Swapping residues on a nanobody against a Halomonas protein

The target is an opioid growth factor receptor-related protein from Halomonas, possibly a single domain of it: AFANDESLRMNHRHSLDVMLAFFGLMREEHHVQALPTLNMREHIWLKRGGHNHLRISRIIRSLHLCHQPALATAFQQAVIEIGTQQGVVSEQSVGYWRAVRLTAWHEARQ

The starting binder is a 114-residue nanobody: QVQLVESGGGLVQAEGSLRLSCLVSGDTFSRSMVGWYRQAPGKQREFVARIYGNGEIEYADSVRGRFTISKDNSKKTLYLQMGSLQPEDTAVYYCRLDQLNEYWGQGTQVTVSS

This is the structural model for those sequences.
Amino acid sequence: AFANDESLRMNHRHSLDVMLAFFGLMREEHHVQALPTLNMREHIWLKRGGHNHLRISRIIRSLHLCHQPALATAFQQAVIEIGTQQGVVSEQSVGYWRAVRLTAWHEARQ
Amino acid sequence: QVQLVESGGGLVQAEGSLRLSCLVSGDTFSRSMVGWYRQAPGKQREFVARIYGNGEIEYADSVRGRFTISKDNSKKTLYLQMGSLQPEDTAVYYCRLDQLNEYWGQGTQVTVSS
């Protein structure tokens, strides 16, 4: 449904950019990076308690299902790397984010 | 390619000490979450200790106060100083590094005799 509709993909990317700002992140094309203002006090997804981890999983899945796998991979990579380098995200959350990639990839390709 | 090589395992008597090392190849060691896990015969692999990229340290309850994790970024080496060792600490100890993917060493055997 999203595969050939560029306006829907553009709206999806805009929504992602809003969510990225909420997480203290930004996007340039298919590259996701931390904003200079990223910190554990304000961006609580960086904390151990799994804050927003389900929402992050849903975003990764949504990007794959809407045929934007390069962006899905970039976002997944960013949250794992930033979350373990600048935060203290749990091993469970990282595992969730990795696992969503595998299942979403299979579903998107079918 | 990231490679991890553990060393320093061996046989030690109860209440003894042992220091494990893990040499990590690759440019991202200093920023990466790194840690130690162990697997005793017949059990699942379990978390022992980790250092996050921001320097925060976490220990499993079973080793807190007895084990100390540390690293030397210039040598790209992760350490585990194990003290007050008991027979239940007997396991293969694995080094782990997390980037996009998780990477594991081959493991080093630690055997604690009574």

Residues are numbered sequentially along each chain, not by an antibody scheme. All structures and outcomes here are computed predictions, untested by experiment.

The site spans target helices bearing Q77, T84, Q85, E91 and R98, and loops bearing R48, V88 and V89. The binder's CDR1 rests on T84 and Q85, its CDR2 reaches from those residues to the loops and E91, and its CDR3 meets Q77, E91 and R98. The starting design is the first lead.

Scoring of R96Y with Q99S places the first variant far below the current lead. Binder R96, in CDR3, forms a salt bridge with target E91, while Q99 hydrogen-bonds through its backbone to target R98. The variant has no reliable pose. Tyrosine cannot replace the charge pair, a plausible cause, though paired swaps leave the blame uncertain.

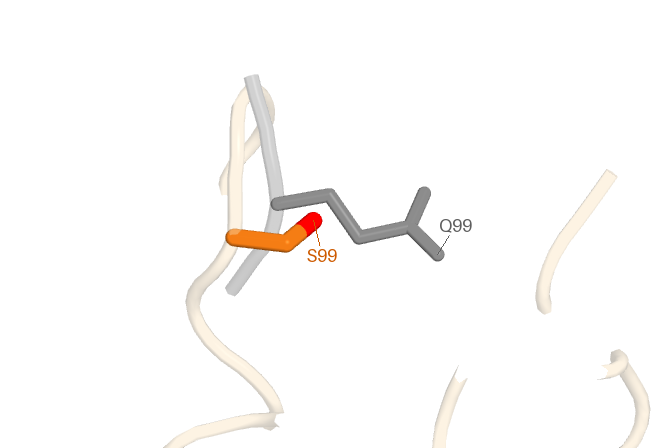
Q99S, with no target residue near enough to draw; close-ups show old side chains in gray, new ones in orange and target residues in blue. In every panel, a dashed line is a polar contact in that particular model; some don't hold up in repeat predictions, and the text doesn't count them.

The R50P, L100Y variant is predicted to bind much worse, and its position on the target is unresolved. Binder R50, in CDR2, also pairs with target E91, and L100, in CDR3, leans on target Q77. Proline removes the charge and may distort the backbone, so we learn little about tyrosine at 100.

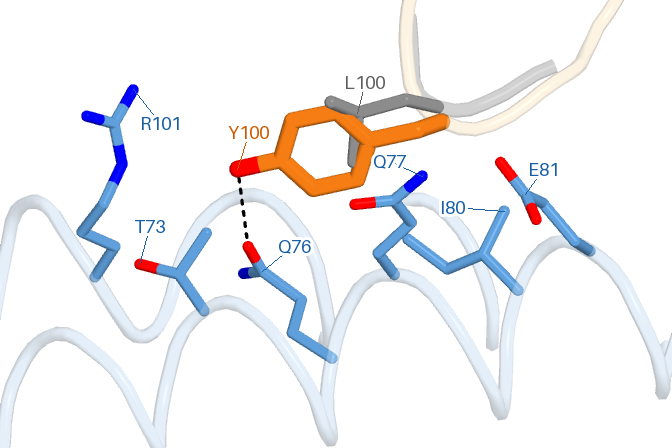
L100Y beside target Q76, Q77, I80 and E81.

Combining Y52F and R96H seems to hurt badly. Binder Y52, in CDR2, lies against target T84 and V88 and hydrogen-bonds to the V89 backbone. Phenylalanine keeps the ring but lacks the hydroxyl, and histidine, short and mostly neutral, is a weak partner for target E91. No convincing complex emerges.

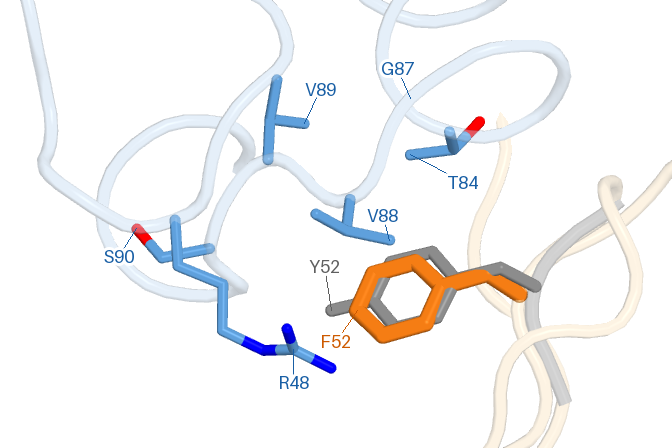
Y52F near target T84, V88 and V89.

In simulations, the R50N, G53S variant binds far less favorably than the current lead. Asparagine gives up the salt bridge from binder position 50 to target E91, and serine may disturb the backbone hydrogen bond between binder G53 and target T84. Without a trustworthy pose, both explanations remain guesses.

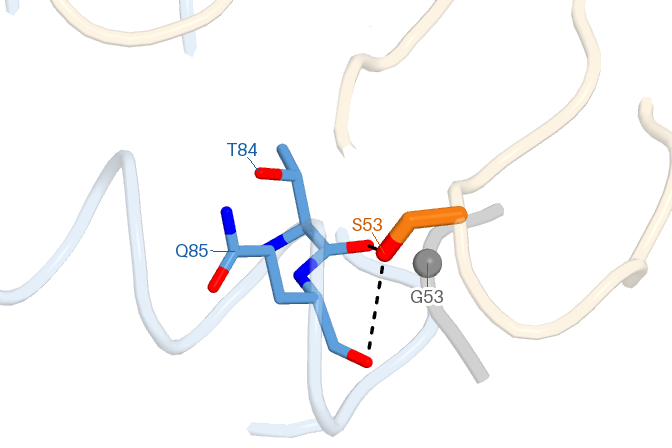
G53S beside target T84 and Q85.

Introducing N54S and E56Y sharply decreases predicted affinity. In the binder's CDR2, N54 shares a backbone hydrogen bond with target Q85, and E56 rests on target V88. Serine could keep that bond and tyrosine could cover a valine, so the old contacts do not explain why this variant fails to settle.

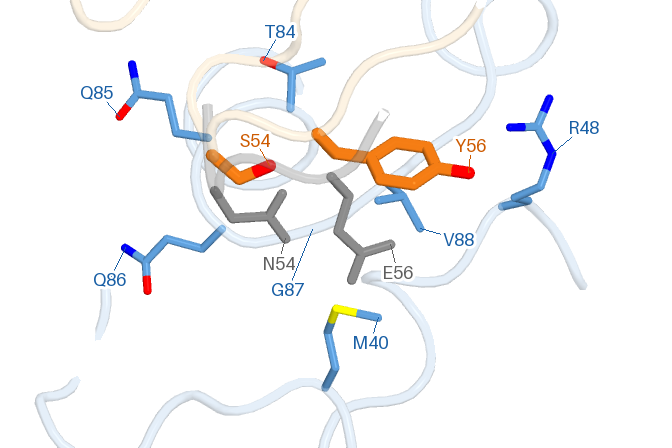
N54S and E56Y near target R48, Q85 and V88.

E56N with Q99F scores far below the current lead and yields no dependable pose. Binder position 56 loses its charge beside target V88, and position 99, whose backbone holds target R98, acquires a bulky ring. Either could be responsible.

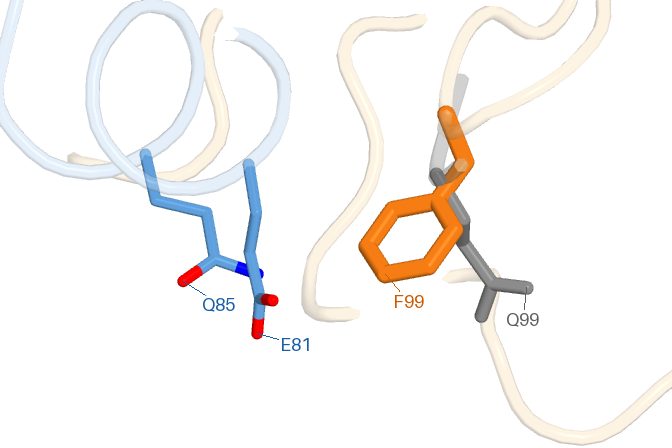
Q99F near target E81 and Q85.

The Y52F, N54D variant is expected to bind much worse. It removes the hydroxyl from the binder tyrosine next to target V89 and adds a negative charge beside target Q85. Its placement is uncertain. Both variants containing Y52F fare badly, which casts suspicion on that swap without isolating it.

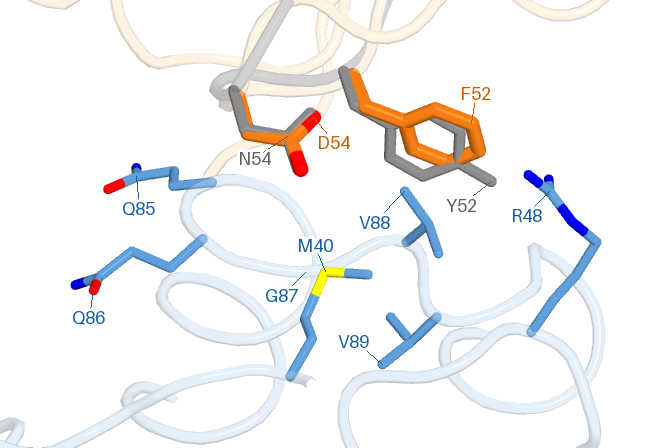
Y52F and N54D, laid onto the earlier design's pose, near target Q85, V88 and V89.

The Q99G, L100W pair seems to help. Where binder L100 packs only against target Q77, tryptophan spreads across T73, Q76, Q77, I80, E81 and R101. Its broad ring suits a surface made of isoleucine and the carbon stems of polar side chains, and glycine may let the loop accommodate it. Both positions keep their backbone bonds to target R98, although binder N101 loses its own, and binder N54 now touches target Q86. This variant becomes the current lead.

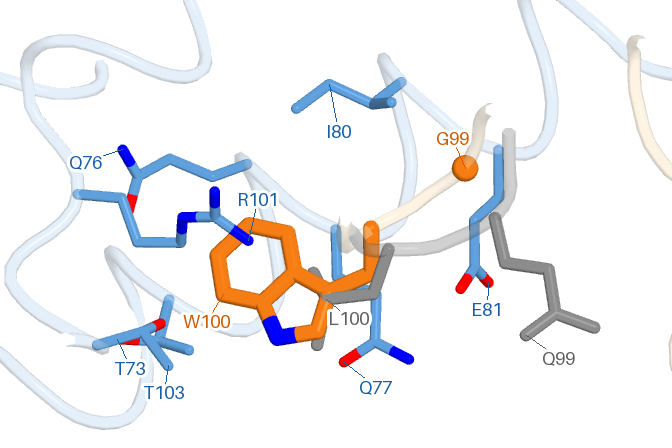
L100W and Q99G near target Q76, Q77, I80, E81 and R101.

The modelled Y52W, R96Y variant binds less favorably than the current lead. Binder W52 still covers target T84 and V88 and touches V89, but the hydrogen bond to V89 disappears. Binder Y96 makes no lasting contact, forfeiting the salt bridge to target E91. Lost polar interactions probably outweigh the extra packing.

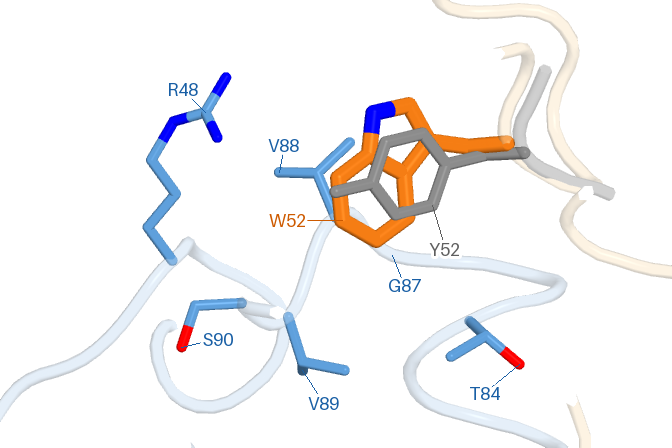
Y52W near target T84, V88 and V89.

Introducing M33R and N101Y increases predicted affinity. In CDR1, binder R33 packs on target T84 as methionine does, and its polar tip adds a hydrogen bond to the V89 backbone. Position 101, in CDR3, goes from grazing target R98 and R101 to no stable contact, so arginine is the likelier contributor. Binder R50 gains packing on target E91, while Y52 loses its bond to V89 and D98 its salt bridge to target R98. Both swaps carry forward in the new lead.

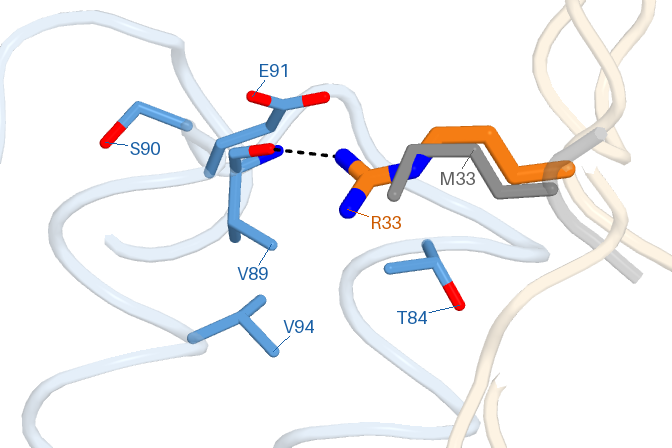
M33R near target T84, V89 and E91.

Scoring puts R33Y with D98Q far beneath the current lead, with no credible pose. Tyrosine lacks the flexible, charged tip with which binder R33 can reach the target's V89 backbone. Binder D98, in CDR3, only brushes target T84, so the contacts point more toward position 33.

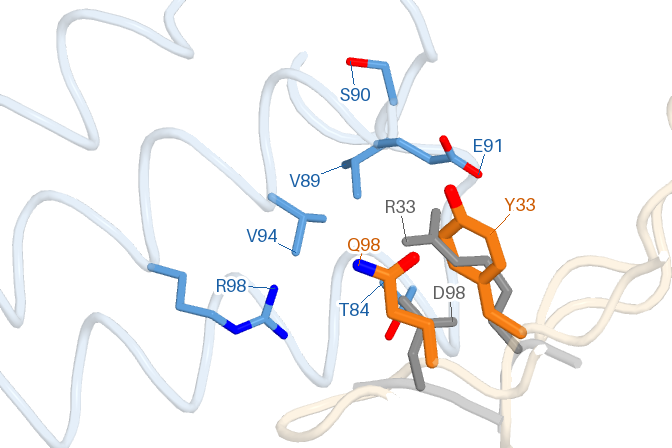
R33Y and D98Q near target T84, V89, E91 and R98.

The R33H, Y52Q variant is predicted to bind far worse and finds no firm placement. Histidine may be too short to reach the target's V89 backbone, and glutamine removes the binder ring covering target T84 and V88.

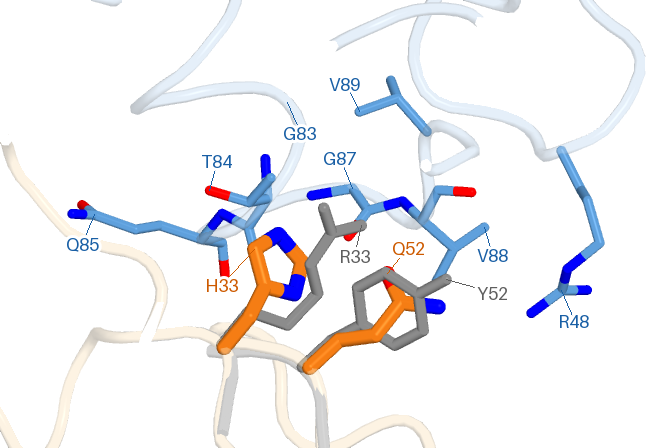
R33H and Y52Q, laid onto the earlier design's pose, near target T84, V88 and V89.

Y52S together with N54R seems to hurt greatly. Binder R54 keeps the backbone bond to target Q85 and extends its packing from Q86 to M40 and G87, while binder D98 and E102 gain salt bridges to target R98. But little S52 scarcely reaches target T84 and V88, binder E56 leaves V88, and W100 loses target E81 and R101. The new contacts apparently cannot repay the lost packing.

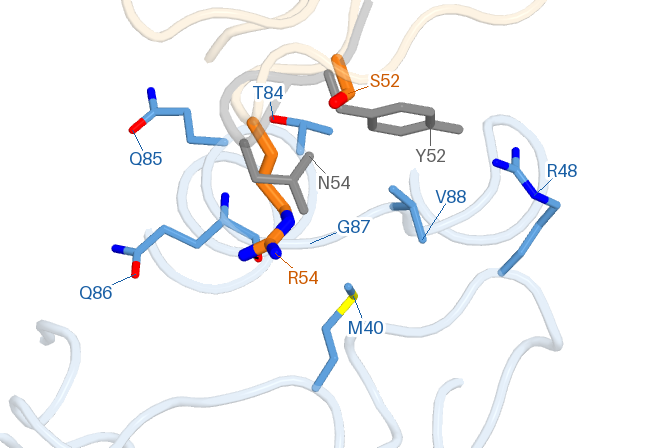
N54R and Y52S near target M40, T84, Q86, G87 and V88.

In simulations, G99A with W100Q binds far less favorably than the current lead. Both binder positions bond to target R98 through their backbones, but glutamine packs only on Q77, leaving Q76, I80, E81 and R101 uncovered. Binder R50 also stops packing on target E91. The missing ring is the most evident explanation.

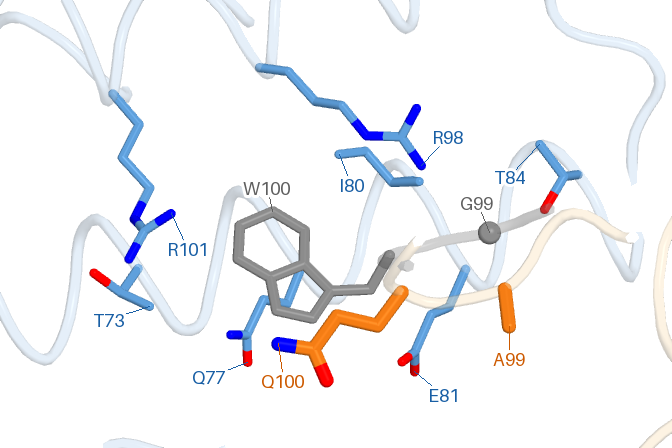
W100Q and G99A near target Q77, I80, E81 and R98.

Introducing R33M and W100L, which restores two starting residues, greatly decreases computed affinity. Binder M33 keeps target T84 but loses the V89 bond, and L100 shrinks the packed patch to Q77. Around target E91, binder R96 gains packing as R50 loses it, and binder D98 regains its bridge to target R98. G99 and Y101 remain, suggesting that they alone do not account for the earlier gains.

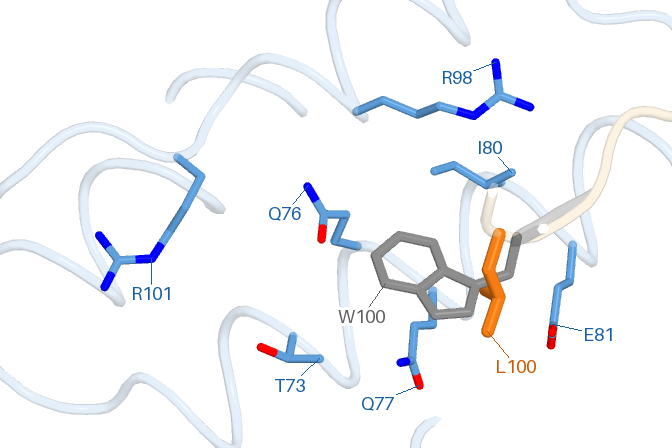
W100L near target Q76, Q77, I80, E81 and R101.

Scoring of G53F with D98Y places the variant above the current lead. Binder F53 trades glycine's backbone bond to target T84 for packing across M40, Q85, Q86, G87 and V88, where methionine and valine offer a ring nonpolar company. Binder Y98 packs against target E91, where aspartate's negative charge would be unwelcome. Binder R33 adds a salt bridge to E91 and a bond to the G87 backbone, and E56 pairs with target R48. Binder R31 releases target Q85, and framework Y37 releases E91. The pair shares the credit, and this becomes the current lead.

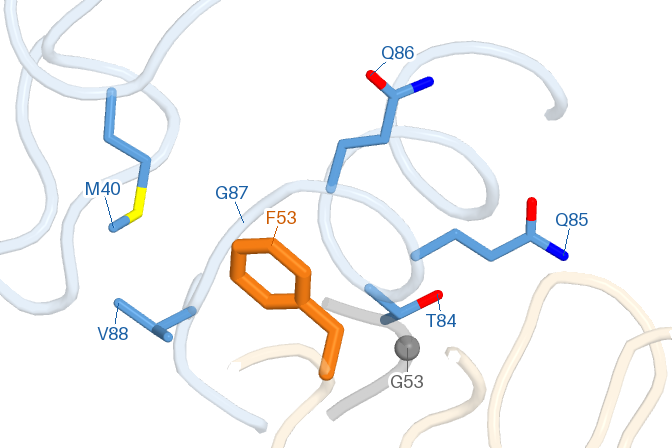
G53F against target M40, Q85, Q86, G87 and V88.

The R96F, Y98I variant is expected to bind much worse. Binder I98 packs on target T84, E91 and V94, but F96 hardly meets E91 and cannot form a salt bridge. Binder W100 also loses a backbone bond to target E81, and E102 its packing on target R98. Removing R96 ends its possible repulsion with target R98, yet the bridge appears to matter more.

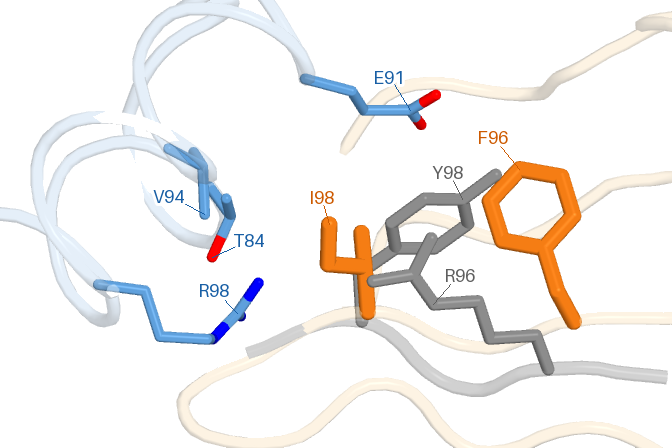
Y98I and R96F near target T84, E91, V94 and R98.

R50Y with N54G seems to hurt severely, leaving no reliable pose. By now binder R50 only skims target E91, and N54 only skims M40 and V88, so direct contacts do not explain the result. These residues may instead support the shape of CDR2.

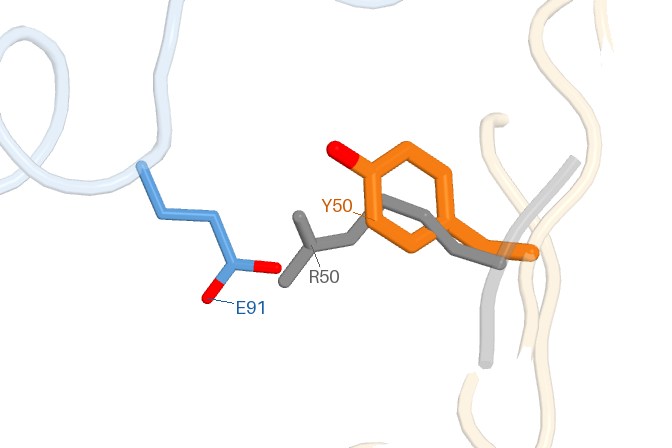
R50Y beside target E91.

The best design overall carries M33R, G53F, D98Y, Q99G, L100W and N101Y, and is predicted to bind far better than the start, with a confidently modelled interface: QVQLVESGGGLVQAEGSLRLSCLVSGDTFSRSRVGWYRQAPGKQREFVARIYFNGEIEYADSVRGRFTISKDNSKKTLYLQMGSLQPEDTAVYYCRLYGWYEYWGQGTQVTVSS

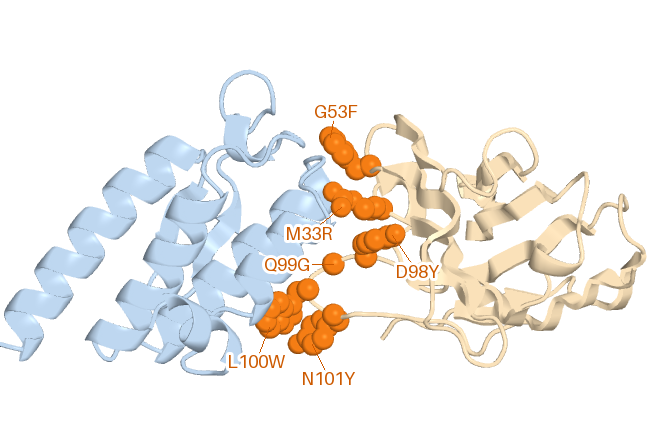
The final complex, with the target in pale blue, the binder in pale orange and side chains that differ from the start as orange spheres.

The predictions favor broad aromatic side chains on two target patches: binder W100 on Q76, Q77 and I80, and binder F53 on M40 and Q85 through V88. They favor arginines at binder positions 33 and 96 to pair with target E91, with Y98 packed alongside and R33 also reaching the G87 and V89 backbone. The target's positive residues take acidic partners, binder E56 and E58 for R48 and E102 for R98. Binder Y52 covers target V88 and bonds to R48, while the backbones of G99 and W100 hold target R98.

The predictions argue against shrinking W100 or replacing R33, R96 or Y52, and they counsel caution at R50 and N54, even where these touch little. Because every variant pairs two swaps, each preference is an inference, firmest where repeated outcomes and changed contacts agree.